# Fitting a nanobody to a bacterial acetyltransferase-domain protein

A tyrosine sits on one helix of this bacterial N-acetyltransferase domain-containing protein, offering a ring to pack against and a hydroxyl for hydrogen bonds. Nearby are a histidine, a glutamate and a strand from the start of the chain.

Target sequence: MIDDKDIEIRVMVEADRFFFIRWLLDPDVLRWYPMNNLKEIEDASRMWLTYARMGAAYTMLYKGEVAGMTLIYLSPYEKLKHQALFPIIVDEKQRGKGLGTKLMHYMMHEAKHTHGISLLHLEVYEGNPAKRLYERLGFTEYGRHLKFFKEEGGKYRDKILMEISLDGRT

Starting nanobody: QVQLQESGGGLVQAGGSLRLSCKASGIDLSLLRTTWYRQAPGKERELVALIYRTGVIYTVDSVKGRFTISRDNVQNTVYLEMNNLKPEDTAVYYCNAFIIIELEHYWGQGTQVTVSS

Predicted starting complex, target first:
């Protein structure tokens, strides 16, 4: 059960780094992201803040608590400014409530209407349940990097490349 | 019925100041994201500053330090305080209220700001 009035989404602020770092220190979360240790997680958190200064990194609150974050990788190159990658993370304890969908809709709306993005694309590792969310939102797979990611224990996973056009979307 | 009414525009000399007001009826701005946009002749409308329901503010670099957005919940009004105005700030300024969960926008009719040299 989710009440849409309980959701707020705003630009990311410095204090939100605490939640980002805490979430990614969980190995069950970190396995889906390229960072390997605390140093890399902290560096990523600071990079996210640089996009917040451009109005392109967002924090979602659910019932007043930080519950998710996303960002739009805005390109400095004119030829590439129409397109962007994005990462997204939702607090594990808050999953299963549709919060990822709400955050995705907000990010996609801001990408198009605030930042002029017409093509969103993403990278997701094989086996990550987030792929089903992206499919439901209309993203389509356009490629794979085979054996891109080596897990502990020696098993490999593909990196799956997906995209969606924002043209004609409200 | 939802209405947003901008006021406070006008003609001002470069270096001057203006305060724009966006007064709302039929909707509570303390529960919404409110944004000031501007549109100069022949240009696309651009975001200037916004204030989220939480009170968090974002201001674009081109006006940062010169423009300040604020909200008065008692008056149900959002302001844009504009200082050190430049001729390139000349535009029609629009107030926008945004319902995040419904992805719905409400627009005012705009107020003209003209900055002379």
């Amino acid at each position: 059960m989710i009440d849409d009035k309980d959701i707020e989404i705003r630009v990311m602020v410095e204090a939100d780094r605490f939640f980002f770092i805490r979430w990614l220190l969980d190995p069950d979360v970190l396995r889906w992201y390229p960072m390997n240790n605390l140093k890399e997680i902290e560096d990523a958190s600071r990079m996210w803040l640089t996009y917040a200064r451009m109005g392109a990194a967002y924090t979602m609150l659910y019932k007043g608590e930080v519950a998710g974050m996303t960002l739009i990788y805005l390109s400095p190159y004119e030829k590439l400014k129409h397109q962007a990658l994005f990462p997204i993370i939702v607090d594990e304890k808050q999953r299963g409530k549709g919060l990822g969908t709400k955050l995705m809709h907000y990010m996609m709306h801001e990408a198009k209407h605030t930042h002029g993005i017409s093509l969103l694309h993403l990278e997701v590792y094989e086996g990550n349940p987030a792929k089903r969310l992206y499919e439901r939102l209309g993203f389509t797979e356009y490629g794979r990097h085979l054996k891109f990611f080596k897990e502990e224990g020696g098993k490999y996973r593909d990196k799956i490349l997906m995209e969606i056009s924002l043209d004609g979307r409200t | 019925q939802v209405q947003l009414q901008e006021s406070g525009g006008g003609l001002v000399q470069a270096g001057g100041s203006l305060r724009l007001s966006c007064k709302a009826s039929g909707i509570d701005l303390s529960l919404l994201r409110t944004t000031w946009y501007r549109q100069a002749p022949g240009k696309e409308r651009e975001l200037v500053a916004l204030i989220y329901r939480t009170g968090v503010i974002y201001t674009v670099d081109s006006v940062k330090g010169r423009f300040t957005i604020s909200r008065d919940n008692v008056q149900n009004t959002v302001y844009l305080e504009m200082n050190n105005l430049k001729p390139e700030d000349t535009a029609v300024y629009y107030c926008n209220a945004f319902i995040i969960i419904e992805l719905e926008h409400y627009w005012g009719q705009g107020t003209q700001v003209t900055v002379s040299s």

All structures and binding effects here are computed, and none is measured. Numbering runs sequentially along each chain, without an antibody scheme.

At the start, the nanobody's Arg33, in CDR1, hydrogen-bonds to that tyrosine, target Tyr106, and forms a salt bridge with target Glu110. CDR2 lies along the target strand from Ile7 to Val11, while CDR3 spans that strand and the helix. Each round edits the nanobody's best design so far, called the reference.

## CDR2 and CDR3 across the strand and helix

Round 1: what do threonine 54 to serine, tyrosine 58 to histidine and glutamate 102 to glutamine do together?

Result: predicted binding is stronger, and all three carry forward. In CDR2, Ser54 trades packing on target Glu8 and Arg10 for hydrogen bonds to Glu8. His58 keeps contact with target Gly55 but loses the tyrosine's hold on Met54. In CDR3, Gln102 gains a hydrogen bond to target Asp4, an acid that glutamate would probably repel. The credit cannot be divided.

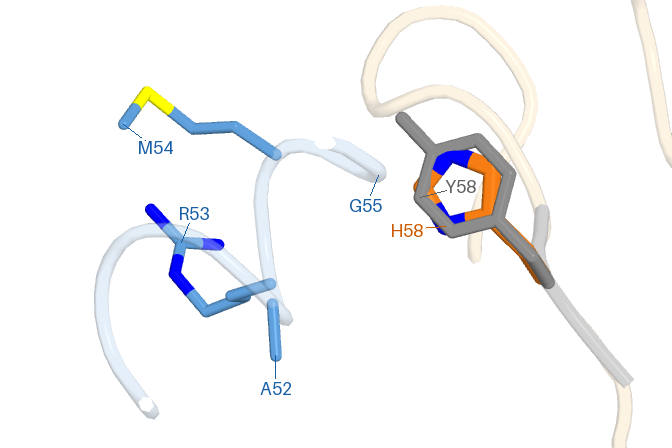
Tyrosine 58 to histidine near target Met54 and Gly55, with the old side chain gray, the new one orange and target residues blue. The close-ups each come from a single predicted structure, whose polar contacts are dashed; the text counts only contacts that most of the models share.

Round 2: how about valine 56 to isoleucine with histidine 105 to leucine?

Result: a large predicted loss, so the reference stays. Val56 packs against target Arg10 and Val13, and the nanobody's His105 hydrogen-bonds to target His109. Leucine cannot make that bond and isoleucine needs more room, but no reliable pose emerges to show which matters.

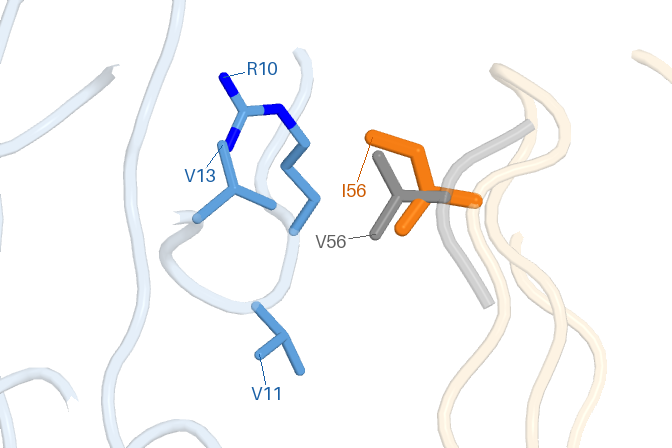
Valine 56 to isoleucine beside target Arg10, Val11 and Val13.

Round 3: what follows from tyrosine 52 to tryptophan, histidine 58 to threonine and leucine 103 to glycine?

Result: predicted binding is far weaker. Tyr52 normally lies on target Ile9, Arg10 and Val11, hydrogen-bonding to the Val11 backbone. Here the nanobody docks differently, with Trp52 against target Pro27, Asp28 and Arg31. Thr58 has no lasting contact, and Gly103 only grazes target Asn37, whereas leucine rested on His109.

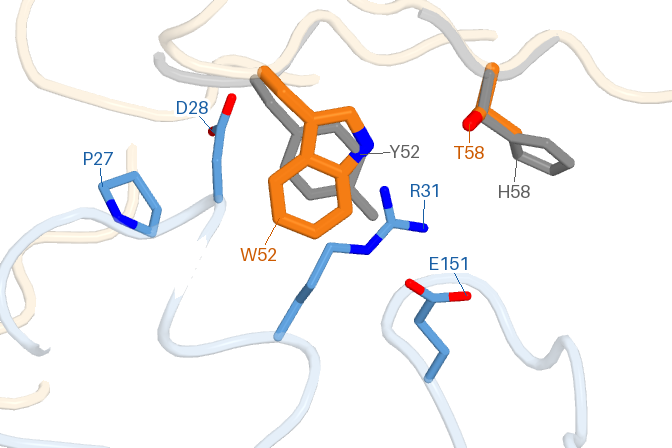
Tyrosine 52 to tryptophan and histidine 58 to threonine, with the old binder overlaid on the new pose near target Pro27, Asp28 and Arg31.

Round 4: what about tyrosine 52 to arginine and histidine 58 to tyrosine?

Result: the predicted effect is strongly negative, with no dependable pose. Arginine would replace the ring on the strand with a positive charge near target Arg10, plausibly a poor match. Tyrosine at 58 simply restores the starting residue.

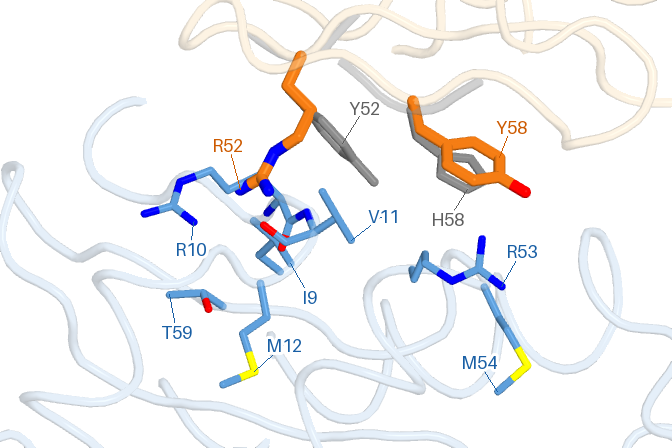
Tyrosine 52 to arginine and histidine 58 to tyrosine, overlaid on the earlier pose near target Ile9, Arg10, Val11 and Met54.

Round 5: how do valine 56 to phenylalanine and isoleucine 100 to leucine fare?

Result: the pair is predicted to impair binding severely. The docking is uncertain, but phenylalanine may crowd target Arg10 and Val13. Leucine also reshapes the CDR3 side chain that bridges target Ile9 and Tyr106.

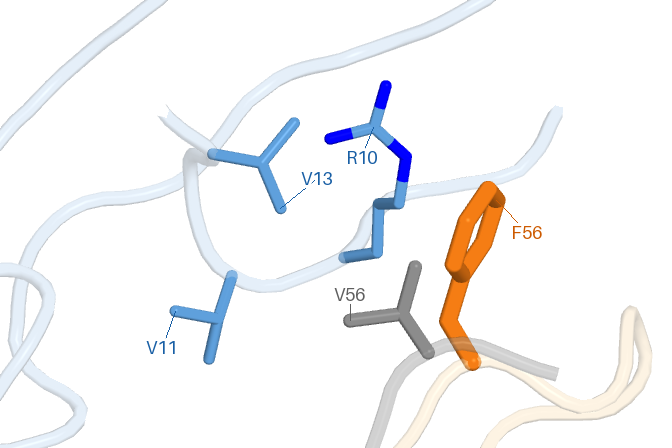
Valine 56 to phenylalanine beside target Arg10, Val11 and Val13.

Round 6: what happens with arginine 53 to leucine and leucine 103 to phenylalanine?

Result: predicted binding falls sharply, and no clear pose remains. The nanobody's Arg53 lies against target Glu8, so leucine removes a positive charge beside an acid. Phenylalanine adds bulk where Leu103 meets target His109. Either could be responsible.

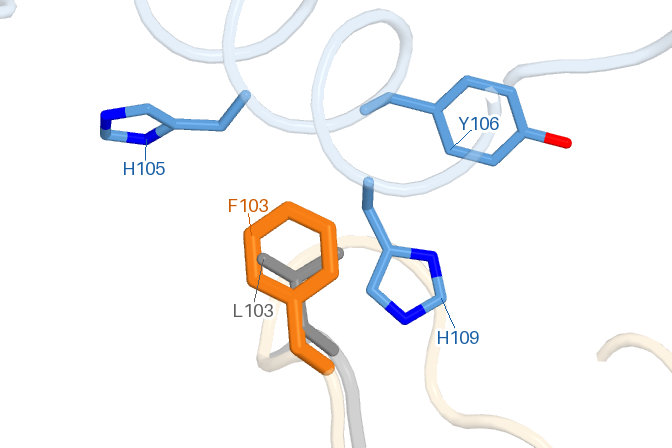
Leucine 103 to phenylalanine near target His105, Tyr106 and His109.

## The fringes of CDR1 and CDR3

Round 7: what comes of leucine 31 to isoleucine and isoleucine 99 to arginine?

Result: a predicted gain, making this the new reference. Neither position steadily touches the target before or after, though Ile100 now also packs on target Glu8. The loops may have shifted, but direct contacts at the edited positions do not explain the gain.

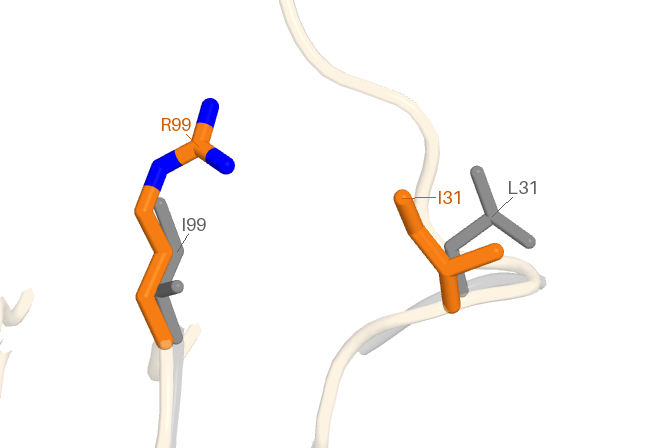
Leucine 31 to isoleucine and isoleucine 99 to arginine, with no target residue close enough to draw.

## Around target Glu8, Tyr106 and His109

Round 8: what do serine 54 to glycine, phenylalanine 98 to tryptophan and isoleucine 100 to leucine bring?

Result: a large predicted loss, without a trustworthy pose. Glycine removes the hydroxyl beside target Glu8. Tryptophan enlarges the CDR3 ring resting on target Tyr106 and His109, while leucine alters the packing next to it.

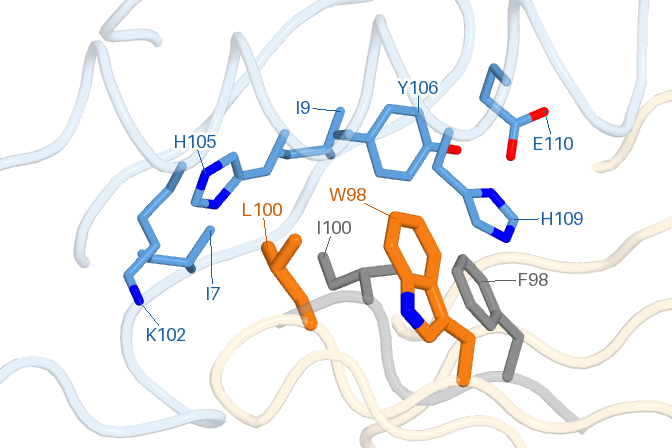
Isoleucine 100 to leucine and phenylalanine 98 to tryptophan near target Ile9, Tyr106 and His109.

Round 9: how about arginine 53 to isoleucine with phenylalanine 98 to tyrosine?

Result: predicted binding is much weaker, and the placement is unresolved. In this reference, the nanobody's Arg53 hydrogen-bonds to the backbone of target Lys5 and Ile7, which isoleucine's side chain cannot do. Tyr98 would also add a hydroxyl near the helix.

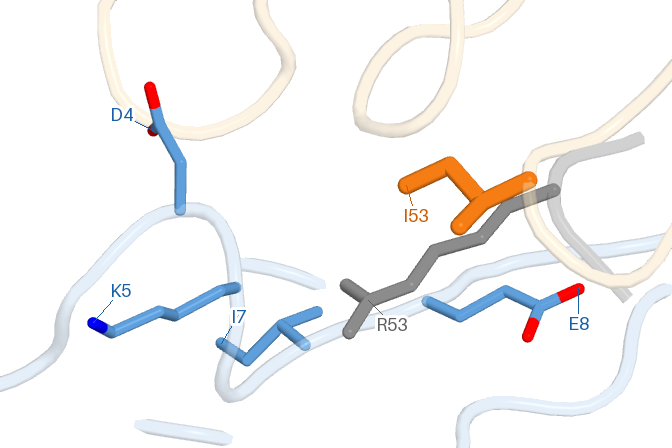
Arginine 53 to isoleucine near target Lys5, Ile7 and Glu8.

Round 10: what about phenylalanine 98 to tryptophan with isoleucine 100 to threonine?

Result: these edits are predicted to impair binding greatly. Trp98 retains the packing on target Tyr106 and His109, and the nanobody's His105 gains packing on His109. Thr100, however, keeps Tyr106 while losing Glu8 and Ile9. A smaller, polar side chain may fail to bridge strand and helix, though tryptophan could share the blame.

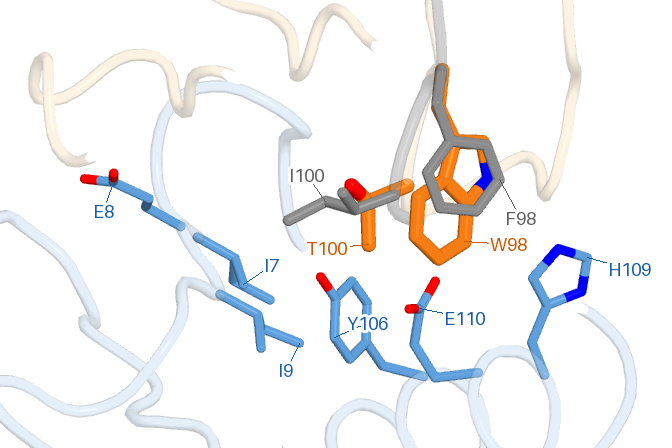
Phenylalanine 98 to tryptophan and isoleucine 100 to threonine near target Glu8, Ile9, Tyr106 and His109.

Round 11: what does isoleucine 100 to leucine do alone?

Result: the predicted effect is negative. Leu100 keeps isoleucine's partners and adds target Ile7, and the nanobody's Arg53 gains a hydrogen bond to the backbone of target Asp4. Yet Gln102 loses its bond to Asp4. Different branching may nudge the loop, so extra contacts need not mean a better fit.

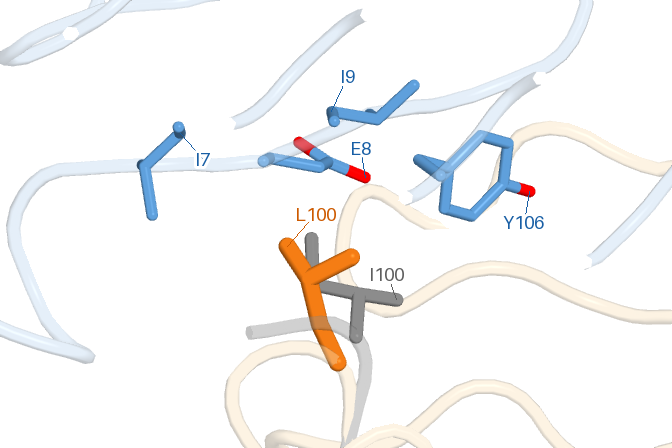
Isoleucine 100 to leucine among target Ile7, Glu8, Ile9 and Tyr106.

Round 12: and histidine 105 to glutamine?

Result: predicted binding is essentially unchanged, and the reference is kept. The hydrogen bond to target His109 gives way to a faint touch, and Ile100 loses its packing on target Glu8. Neither contact seems essential.

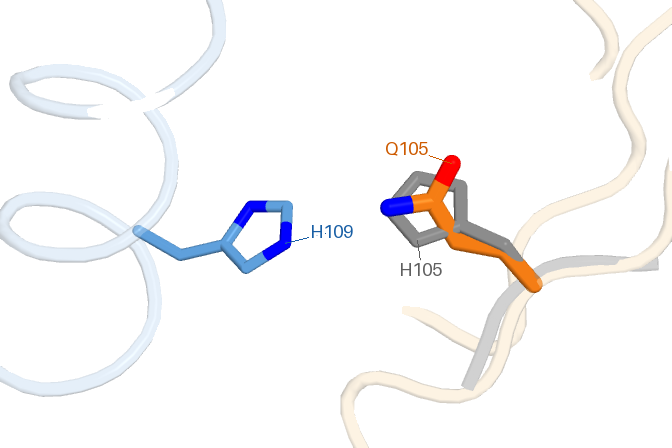
Histidine 105 to glutamine beside target His109.

Round 13: how does arginine 53 to tyrosine fare?

Result: a steep predicted loss, leaving no convincing pose. Like leucine and isoleucine here, tyrosine lacks arginine's charge and flexible reach. Those features probably suit the backbone oxygens of target Lys5 and Ile7 and the acidic Glu8.

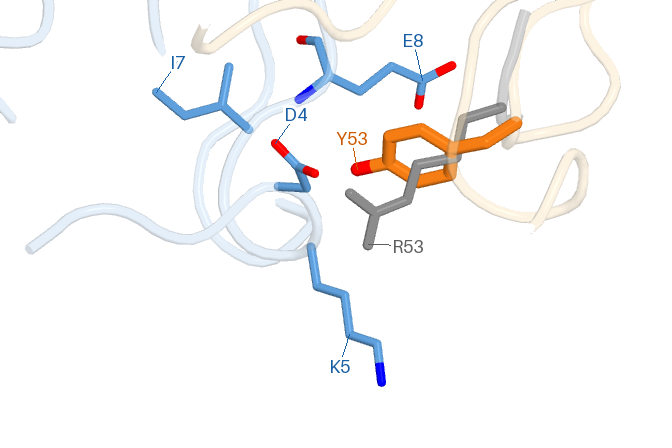
Arginine 53 to tyrosine near target Asp4, Lys5, Ile7 and Glu8.

Round 14: what happens with tyrosine 52 to glycine?

Result: predicted binding is far weaker, and the nanobody cannot be placed reliably. Glycine discards the ring covering target Ile9 to Val11, along with its hydroxyl. Since the tryptophan and arginine variants also fare badly, tyrosine's particular shape and chemistry appear to matter.

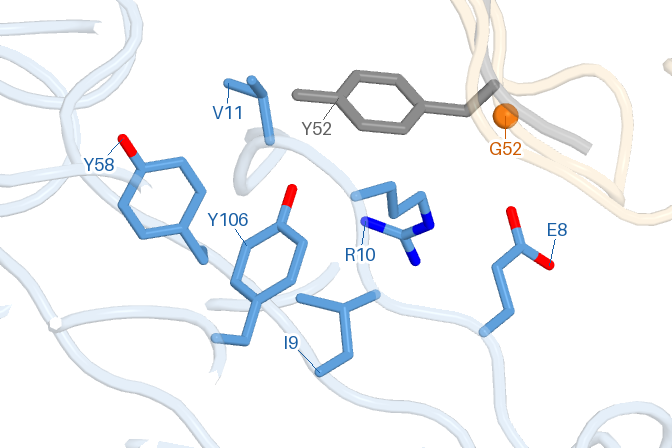
Tyrosine 52 to glycine near target Ile9, Arg10, Val11 and Tyr106.

Round 15: what about phenylalanine 98 to leucine?

Result: this edit is predicted to improve binding greatly, and it joins the reference. Phe98 packed on target Tyr106 and His109, whereas Leu98 only brushes Tyr106. Meanwhile Tyr52 gains a hydrogen bond to target Tyr106, Ile101 reaches target Ile9, and Leu103 reaches target His105, although Ile100 leaves Glu8. The smaller side chain may let its neighbors settle closer, consistent with the predicted losses of variants carrying larger rings here.

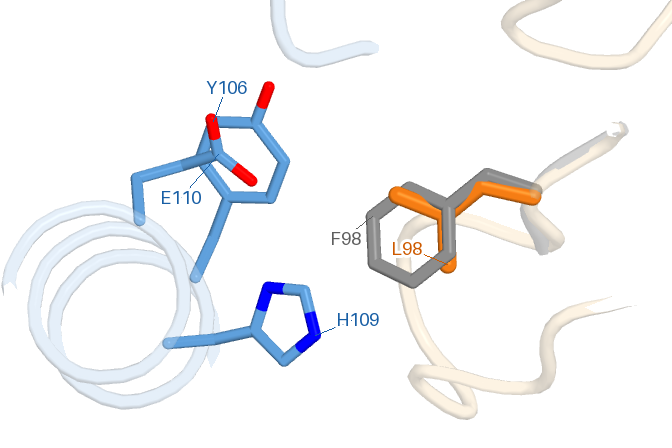
Phenylalanine 98 to leucine near target Tyr106, His109 and Glu110.

## Beside target Met54 and Gly55

Round 16: what does histidine 58 to asparagine do?

Result: predicted binding weakens, so histidine stays. His58 now packs on target Met54 and Gly55, while asparagine only skims target Ala52, Arg53 and Gly55. A flat ring probably covers this patch better than a short amide.

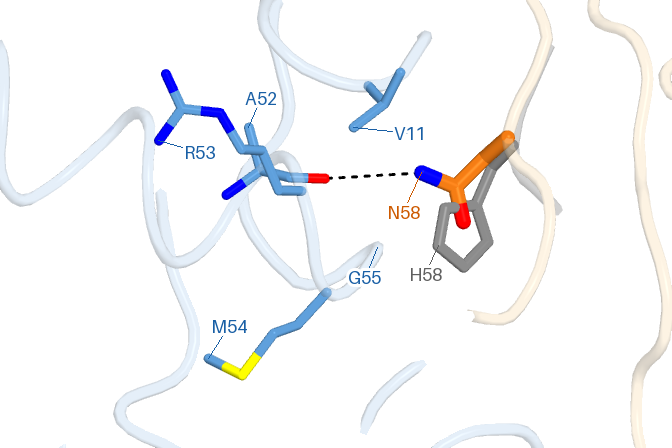
Histidine 58 to asparagine near target Ala52, Arg53, Met54 and Gly55.

Round 17: and histidine 58 to tyrosine?

Result: the predicted effect is neutral, and the reference stands. Tyrosine keeps the packing on target Met54 and Gly55 and adds a hydrogen bond to the Met54 backbone. Either ring seems to serve, which suggests that round 1 owes its gain to the other edits.

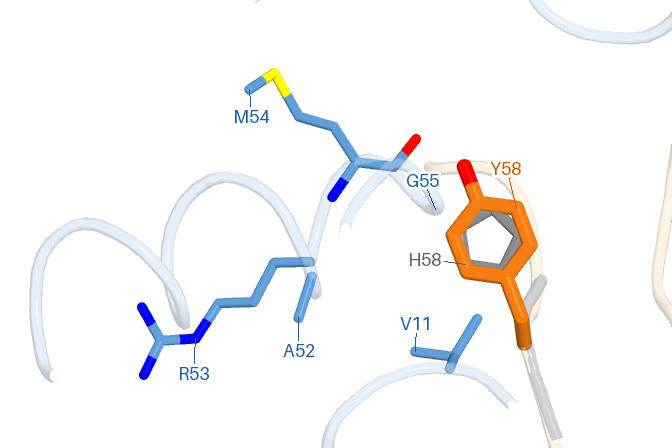
Histidine 58 to tyrosine near target Val11, Met54 and Gly55.

## What this target wants

The best design is the one from round 15, with far stronger predicted binding than the start. It carries Ile31, Ser54, His58, Leu98, Arg99 and Gln102.

Final nanobody: QVQLQESGGGLVQAGGSLRLSCKASGIDLSILRTTWYRQAPGKERELVALIYRSGVIHTVDSVKGRFTISRDNVQNTVYLEMNNLKPEDTAVYYCNALRIIQLEHYWGQGTQVTVSS

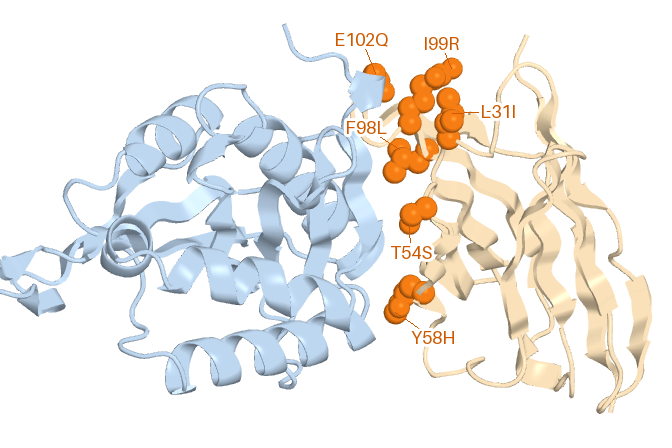
The final complex, with the target pale blue, the binder pale orange and side chains that differ from the start as orange spheres.

Along the target strand, the predictions favor tyrosine at nanobody position 52, covering Ile9 to Val11 and hydrogen-bonding to Tyr106. They also favor arginine at 53 beside target Glu8 and the Lys5 backbone, and histidine or tyrosine at 58 over target Met54 and Gly55. Compact Val56 looks the safer choice against target Arg10 and Val13, although its replacements are never tried alone.

Toward the helix, they favor leucine at 98 and isoleucine at 100, with Ile101 packing on the strand and Leu103 on the helix. Neutral Gln102 pairs with target Asp4, and position 105 tolerates glutamine. Arg33 keeps its bonds to target Tyr106 and Glu110 but is never edited, so its importance is untested.

The predictions argue against replacing the nanobody's Tyr52 or Arg53, placing a bulky ring at 98, reshaping Ile100 or giving up the ring at 58.